Q: What surface does this 84-residue minibinder cover on its target, the inositol diphosphatase DSP3 from Mesangiospermae?

Target: MCLIMETDDHNGDVLAPPSNFSMVEDGIYRSGFPRPENFSFLKTLNLRSIIYLCPEPYPEENLKFLEANNIKLYQFGIEGKTDPPTPMPKDTVLDALKVLVDVRNHPILIHCKRGKHRTGCLVGCLRKVQSWCLSSVLEEYQKNAGLKWRQRDLNFIEAFDIVSLRQCLLSIMYQYHGYGFKRRRLAYEEENVKTPKPQAARV

Starting binder: MRREVTEEEREEAKRLFSEFMKILSQGPSEESQEKALEVIDKISYRVAEALAELAEESDGEEAELIFKMATLRVIFGSAARRRR

Co-folded model of the target and the binder:
């Protein structure tokens, strides 16, 4: 197998993906924490943004890479291992999901430390919102977490409420840039048209 | 990794956006929402990239609606159903 970018890359550059790298779907990628040796690979993805799910400050070398490539960083700090374990923060995951589904941020990379738990929970929530059956959602989580899967994460994904979220997202169609306000005004104006105008008229 | 959008894909994006706008102009209703989702379901990944190009050429309100259309496709489109 010629994976052999090393020889074809005459500059000595090696295109090494970050640990646990994979494509979630077109325009959405996931991984563990990118290191400097991964930056040449990340450039090939033409990323517009990164969702970073750890609470620690992003390292300086990573920030320089993002700045040089005009990549936006969206940080949603979620504690990794805790003792005692804390619940996965629903509202933080929801906020990250809003960034993730906004196509203006694509291509987008989601990562945490190892690309398994926090990343897996966010991707699991995406799949639920996309109406994947639960068994397929949990299977994808477990495939990417491997032996490190956590019952807390499965429980979080299973409990994540998508009904109200889907309804809210559907209603967005009528709220762009004041459309919902215009709808109320149009209904109000129709009422006034039924009565002869005067400015007093009513309608 | 982004592939060049074809003229056919650009024309389809314009057609779907025009249809989407026409449906929304009927006002909010369960019927218009269902029709709008049918349009969303027709958007392929490549057409979604063409919509992004169209949004960059459009004014603020139209651009925002086109981006919302592409975003709704991420959630409700047929591509999201591959792994059901």
């Amino acid at each position: 197998m010629c994976l052999i970018m090393e020889t074809d890359d005459h500059n000595g550059d090696v295109l090494a993906p970050p640990s646990n790298f994979s494509m979630v779907e077109d325009g959405i990628y996931r991984s563990g924490f990118p290191r400097p040796e991964n930056f040449s690979f990340l450039k090939t993805l033409n990323l517009r943004s990164i969702i970073y799910l750890c609470p620690e400050p992003y390292p300086e070398e990573n920030l320089k890479f993002l700045e040089a490539n005009n990549i936006k960083l969206y940080q949603f700090g979620i504690e990794g291992k805790t003792d005692p374990p804390t619940p996965m923060p629903k509202d933080t995951v929801l906020d990250a999901l809003k960034v993730l589904v906004d196509v203006r941020n694509h291509p987008i990379l989601i990562h945490c430390k190892r690309g398994k738990h926090r990343t897996g929970c966010l991707v699991g929530c995406l799949r639920k919102v996309q109406s994947w059956c639960l068994s397929s959602v949990l299977e994808e989580y477990q495939k990417n977490a491997g032996l490190k899967w956590r019952q807390r994460d499965l429980n979080f994904i299973e409990a994540f409420d998508i009904v109200s979220l889907r309804q809210c997202l559907l209603s967005i169609m009528y709220q762009y840039h004041g459309y919902g306000f215009k709808r109320r005004r149009l209904a109000y104006e129709e009422e006034n048209v039924k009565t002869p105008k005067p400015q007093a008229a009513r309608v | 990794m982004r592939r060049e959008v074809t003229e056919e894909e650009r024309e389809e994006a314009k057609r779907l956006f025009s249809e989407f706008m026409k449906i929304l102009s009927q006002g909010p209703s369960e019927e218009s929402q269902e029709k709008a989702l049918e349009v969303i379901d027709k958007i392929s990944y490549r057409v979604a990239e063409a919509l992004a190009e169209l949004a960059e050429e459009s004014d603020g309100e139209e651009a925002e609606l086109i981006f919302k259309m592409a975003t709704l496709r991420v959630i409700f489109g047929s591509a999201a159903r591959r792994r059901r």

A: It covers a largely hydrophobic, helical patch: the target's Val101, Val103 and Val129, and the stretch from Leu169 to Tyr176. The binder's fourth helix lies across it, while its first two helices meet target Met173 and Tyr174. Every structure here is a prediction, and all statements about binding are inferred from those structures, not measured.

Q: What does Met21Val+Leu24Ile do?

A: The modelled interaction gets stronger, and this becomes the working design. In the first helix, Ile24 keeps leucine's contacts with target Met173 and Tyr174 and adds Tyr176, which position 21 only grazes before and after. The branched isoleucine may fit this nonpolar patch better, though neither substitution is tested alone.

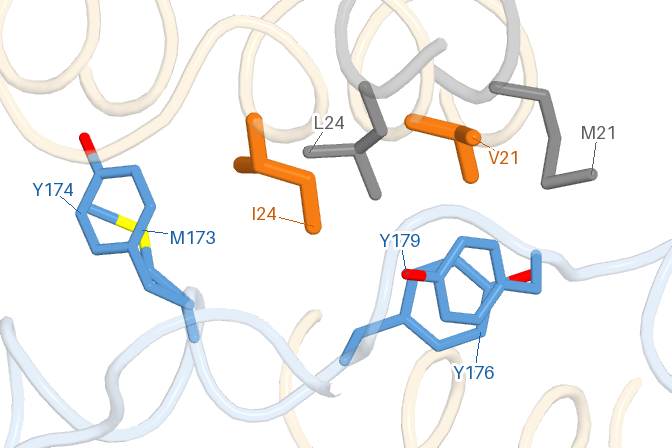
Met21Val and Leu24Ile near target Met173, Tyr174 and Tyr176, with old side chains gray, new ones orange and target residues blue. The close-ups each come from a single predicted structure, whose polar contacts are dashed; some don't hold up in repeat predictions, and the text doesn't count them.

Q: And Met1Gly+Pro28Glu?

A: Predicted binding is about the same, so the working design stays. Glu28, in a loop, rests against target Tyr174 as proline does and adds a hydrogen bond to Ser171, without evident benefit. Gly1 gives up only a faint contact with target Tyr29.

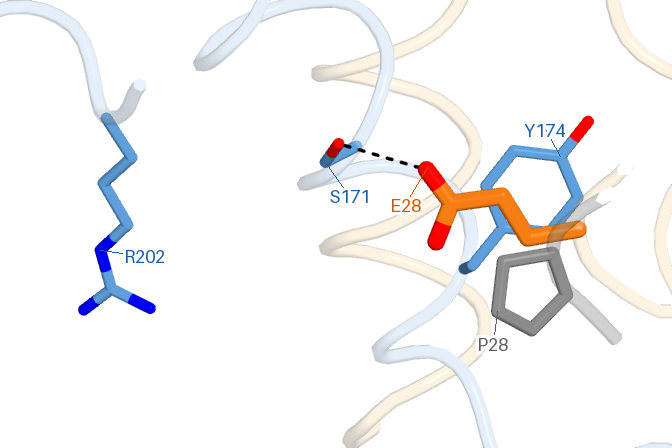
Pro28Glu beside target Ser171 and Tyr174.

Q: How does Leu72Val+Arg81Thr fare?

A: It is predicted to bind far worse and is dropped. Leu72, in the fourth helix, sits against target Leu169 and Met173, whereas the loop residue Arg81 only brushes Gln130 and Trp132. Valine may be too short to fill leucine's place, but the new complex is too uncertain to read contacts from.

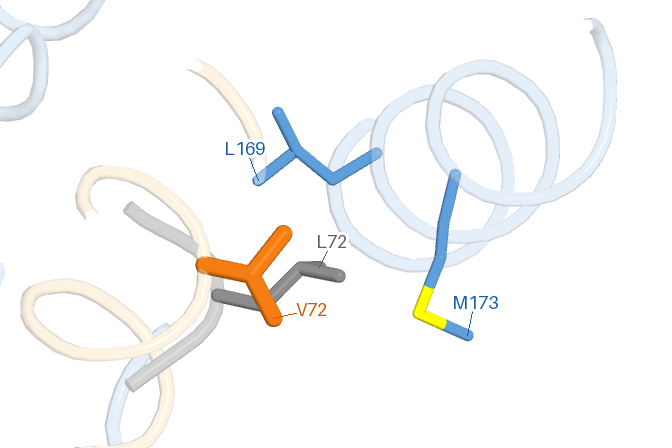
Leu72Val with target Leu169 and Met173.

Q: What about Pro28Ser+Gln33Ala+Val74Ile?

A: This design underperforms in silico and is not kept. Ile74 adds contacts with target Val101 and Val103, and Ser28 reaches Met173. However, Ala33 in the second helix loses most of glutamine's contact with target Leu170 and Met173, the binder shifts, and its Ser32 stops hydrogen-bonding to Tyr174. Those losses may outweigh the gains.

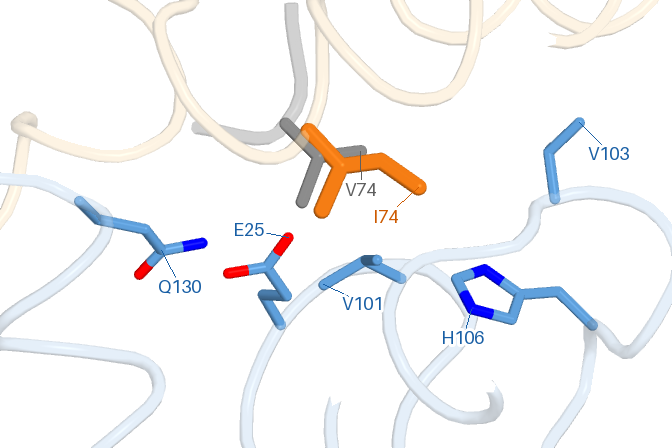
Val74Ile near target Val101, Val103 and Gln130.

Q: What happens with Glu61Asp+Leu72Met+Val74Leu?

A: The modelled interaction gets weaker, so the working design stands. Met72 adds target Leu170 and Leu74 adds Val101, with the binder shifting position. Glu61, in the fourth helix, lies against target Tyr176 and hydrogen-bonds to the His177 backbone; the shorter aspartate loses that bond and hardly reaches the ring, a possible cost.

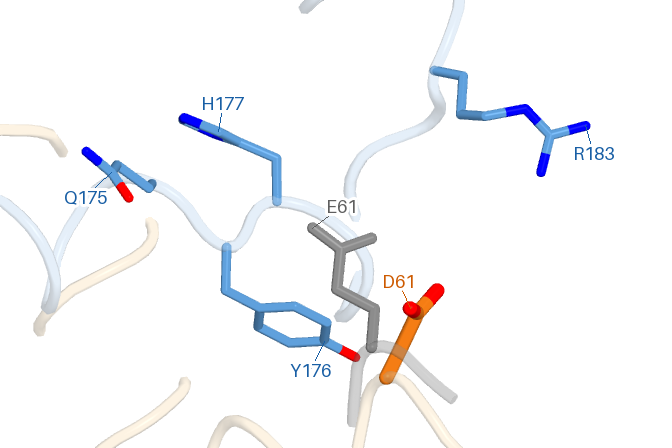
Glu61Asp beside target Tyr176 and His177.

Q: And Leu37Phe+Ala80Asp?

A: It underperforms by a wide margin in silico and is discarded. Leu37, in the second helix, contacts target Leu170, but phenylalanine only skims Arg166. The binder moves, and its Ile24 leaves Met173. Perhaps the ring is too bulky, although Asp80 could contribute even though neither it nor alanine holds a steady target contact.

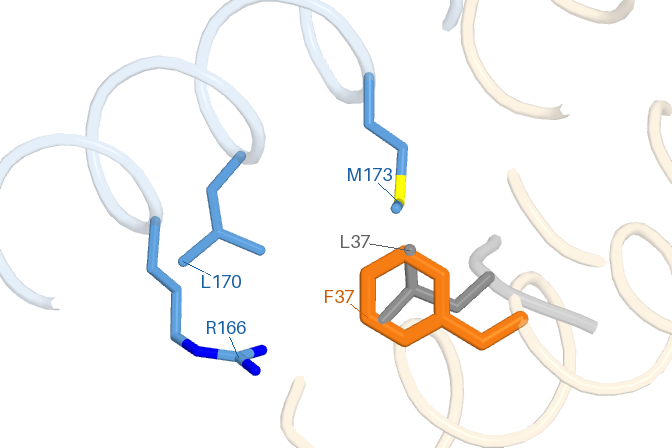
Leu37Phe near target Arg166, Leu170 and Met173.

Q: What comes of Ser32Ile+Phe76Glu?

A: Predicted binding is far worse, and neither substitution is kept. No reliable arrangement emerges, so only the old contacts offer clues. Isoleucine lacks the hydroxyl that Ser32 can offer target Tyr174. Phe76 covers target Arg166, Leu169 and Leu170, and glutamate would put a charge against those leucines. Either change could be costly.

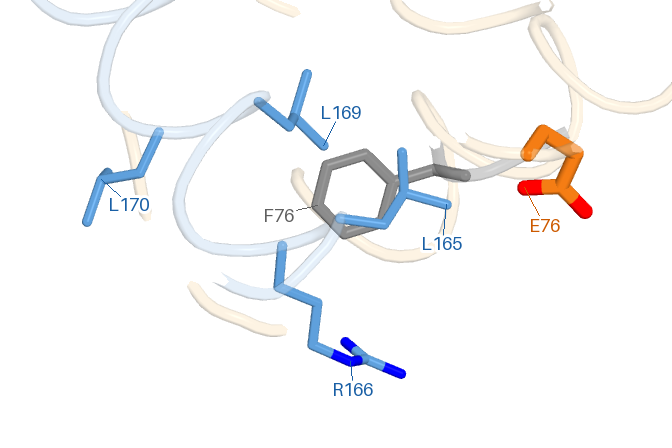
Phe76Glu with target Arg166, Leu169 and Leu170.

Q: How about Ala36Gln+Lys68Glu+Arg84Trp?

A: The design is predicted to bind worse and is set aside. Glu68, in the fourth helix, trades lysine's hydrogen bonds to target Gln175 and the Ile172 backbone for a salt bridge with Arg185. Gln36 meets Tyr174 where alanine meets Met173, and position 84 stays marginal. As the binder shifts, its Ile24 loses Met173 and Tyr174 and its Ser32 loses the Tyr174 bond, which may explain the decline.

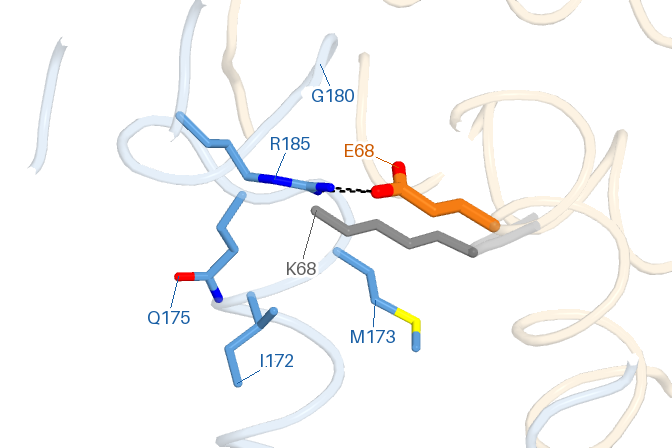
Lys68Glu among target Ile172, Gln175 and Arg185.

Q: What does Glu30Pro+Ile75Val+Ala79Glu do?

A: It outperforms in silico and becomes the working design. Val75, in the fourth helix, keeps isoleucine's contacts with target Val101, Val129 and Leu169, while binder Lys68 settles against Ile172 and Val74 against Val101. The smaller side chain may let the helix sit closer. Positions 30 and 79 have no steady target contact before or after, so any effect of theirs is probably indirect.

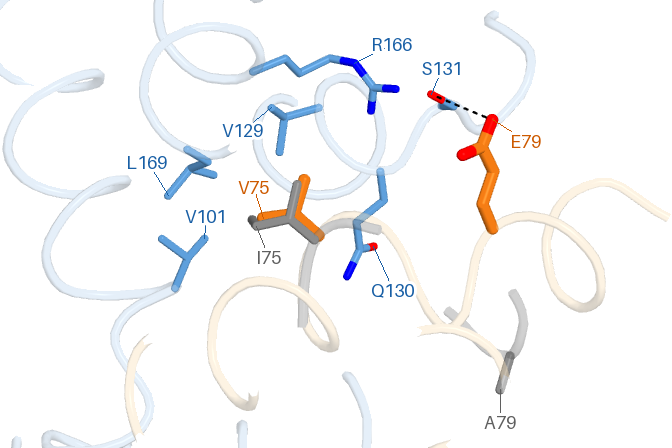
Ile75Val and Ala79Glu near target Val101, Val129, Gln130 and Leu169.

Q: And Lys68Asn+Val74Trp?

A: The modelled interaction gets much weaker, and the pair is dropped. Asn68 adds hydrogen bonds to target Arg104, Gln175 and the Ile172 backbone. Trp74 reaches beyond Val101 to target Glu25, Ile28, His106 and Leu126, but loses the backbone bond to Gln130. The large ring may displace the binder, whose Tyr45 leaves Asp26 and whose Ala70 leaves Val103.

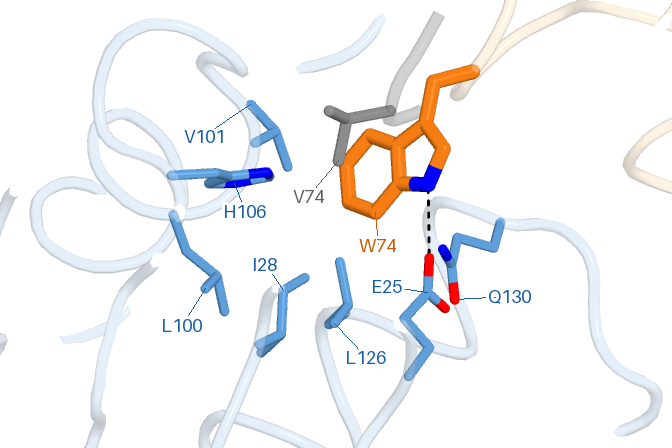
Val74Trp among target Glu25, Ile28, Val101, His106 and Leu126.

Q: What about Glu61Asp+Leu72Phe?

A: It is predicted to bind worse, so the working design is unchanged. Position 61 still meets target Tyr176, and position 72 still meets Leu169 and Met173, so the contacts do not explain the result. Leucine may simply fit best, but both Met72 and Phe72 come with Asp61, leaving the cause open.

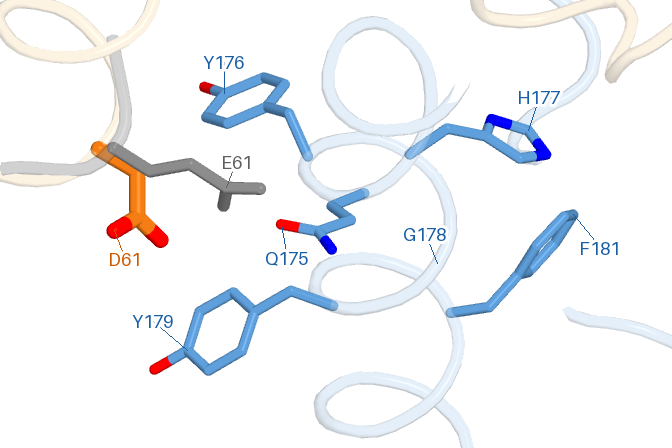
Glu61Asp near target Tyr176, His177 and Gly178.

Q: How does Ala52Val+Lys68Leu fare?

A: The modelled interaction gets stronger, making this the working design. In the third helix, Val52 reaches target Val103, which alanine does not. Leu68 extends lysine's contact with target Ile172 to Met173 and Tyr176, and binder Glu64 also meets Tyr176. Both substitutions put nonpolar side chains against nonpolar surface, so either or both may help.

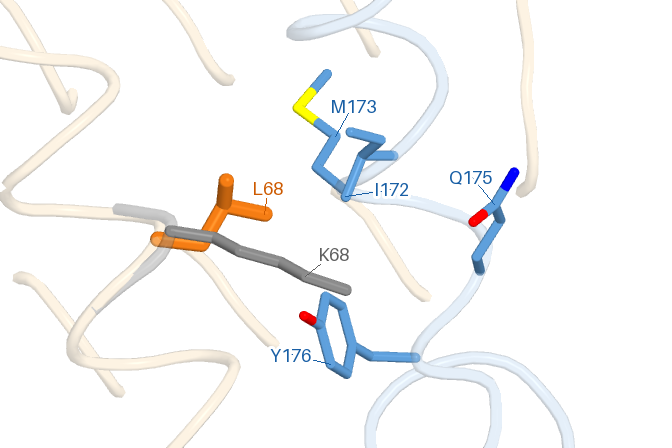
Lys68Leu beside target Ile172, Met173 and Tyr176.

Q: What happens with Met1Gly+Phe67Asn?

A: This design underperforms in silico and is not kept. Position 67, in the fourth helix, still touches target Arg104, but asparagine lacks the aromatic face that suits an arginine side chain. Binder Gln33 also loses Met173, while Glu64 gains a hydrogen bond to Tyr176. Position 1 remains peripheral.

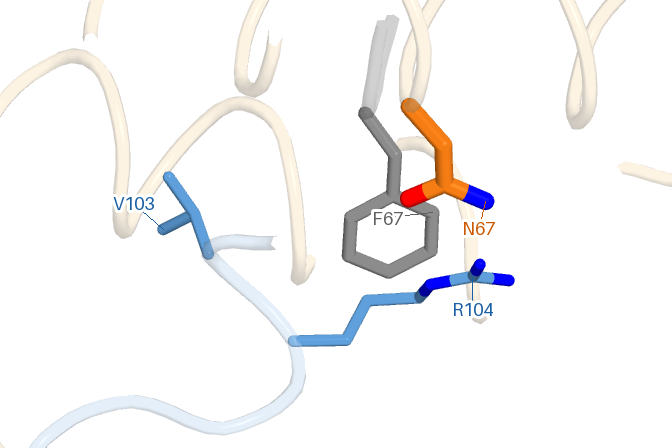
Phe67Asn with target Val103 and Arg104.

Q: And Met1Gly+Pro28Glu+Phe67Asn?

A: It is predicted to bind far worse than the working design, which stays. Glu28 keeps proline's contact with target Tyr174 and hydrogen-bonds to Ser171, but Asn67 again replaces the ring against Arg104, and binder Gln33 loses Met173. The contacts do not explain why the drop is so large.

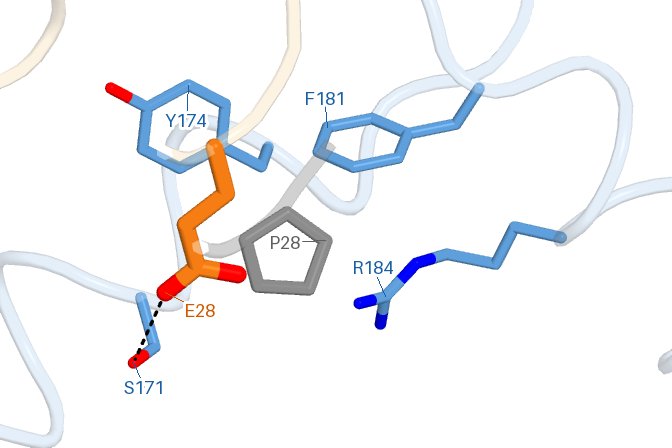
Pro28Glu near target Ser171, Tyr174 and Phe181.

Q: What does Met1Gly+Pro28Glu do on the current working design?

A: The modelled interaction is essentially unchanged, and the pair is not adopted. Glu28 touches target Tyr174 as proline does, Gly1 has no steady contact, and binder Gln33 loses Met173 here too. Only Phe67Asn separates this design from the previous one, which points to the loss of that ring as the main cause of the drop there.

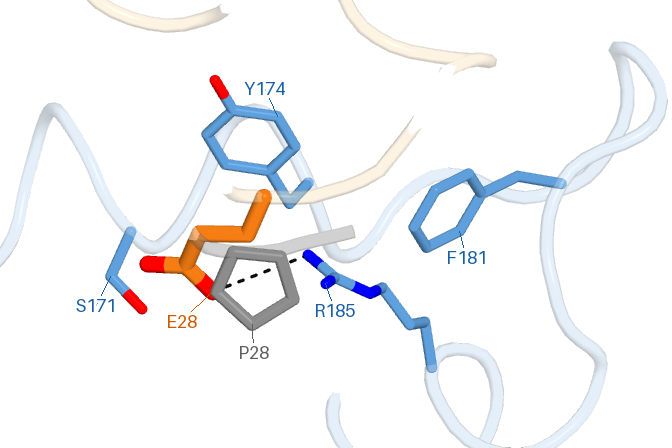
Pro28Glu with target Ser171 and Tyr174.

Q: What about Gln33Leu+Arg81Tyr?

A: It performs about equally in silico, so the working design stays. Leu33 keeps the contact with target Leu170 and the backbone hydrogen bond to Tyr174 but loses Met173, and binder Leu37 leaves Leu170. Tyr81, like arginine, only skims target Gln130 and Trp132. Both positions appear to have some latitude.

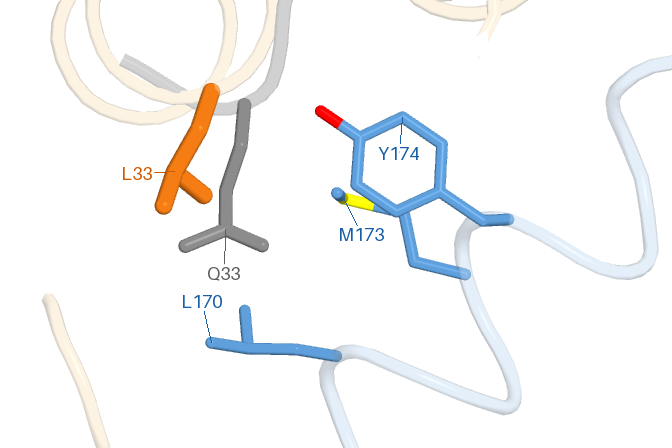
Gln33Leu beside target Leu170, Met173 and Tyr174.

Q: Which design is best overall?

A: The one carrying Met21Val+Leu24Ile+Glu30Pro+Ala52Val+Lys68Leu+Ile75Val+Ala79Glu. It is predicted to bind far better than the start, with a confidently modelled interface.

Final binder: MRREVTEEEREEAKRLFSEFVKIISQGPSPESQEKALEVIDKISYRVAEALVELAEESDGEEAELIFLMATLRVVFGSEARRRR

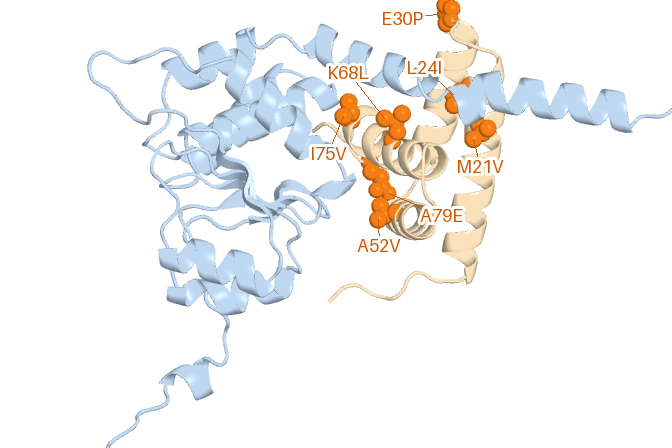
The whole final complex, with the target pale blue, the binder pale orange and side chains that differ from the start as orange spheres.

Q: What does this target want from a binder?

A: The predictions favor well-fitted nonpolar side chains along the fourth helix: Leu68 against target Ile172, Met173 and Tyr176; Leu72 against Leu169 and Met173; compact Val74 and Val75 against Val101; and Phe76 over Leu169 and Leu170. An aromatic ring at binder position 67, against target Arg104, has the most direct support, since other preferences rest on grouped substitutions.

Around that core, they favor binder Ile24 against Met173 and Tyr174, Leu37 against Leu170 and Val52 against Val103, with Ser32 hydrogen-bonding to Tyr174 and Glu61 reaching past Tyr176 to the target backbone. Binder positions 1, 28 and 81 look tolerant. The predictions disfavor designs with bulky rings at 37 or 74, a resized side chain at 72, or polar replacements at 67, 68 or 76. Extra hydrogen bonds and salt bridges do not appear to make up for disturbing the hydrophobic fit.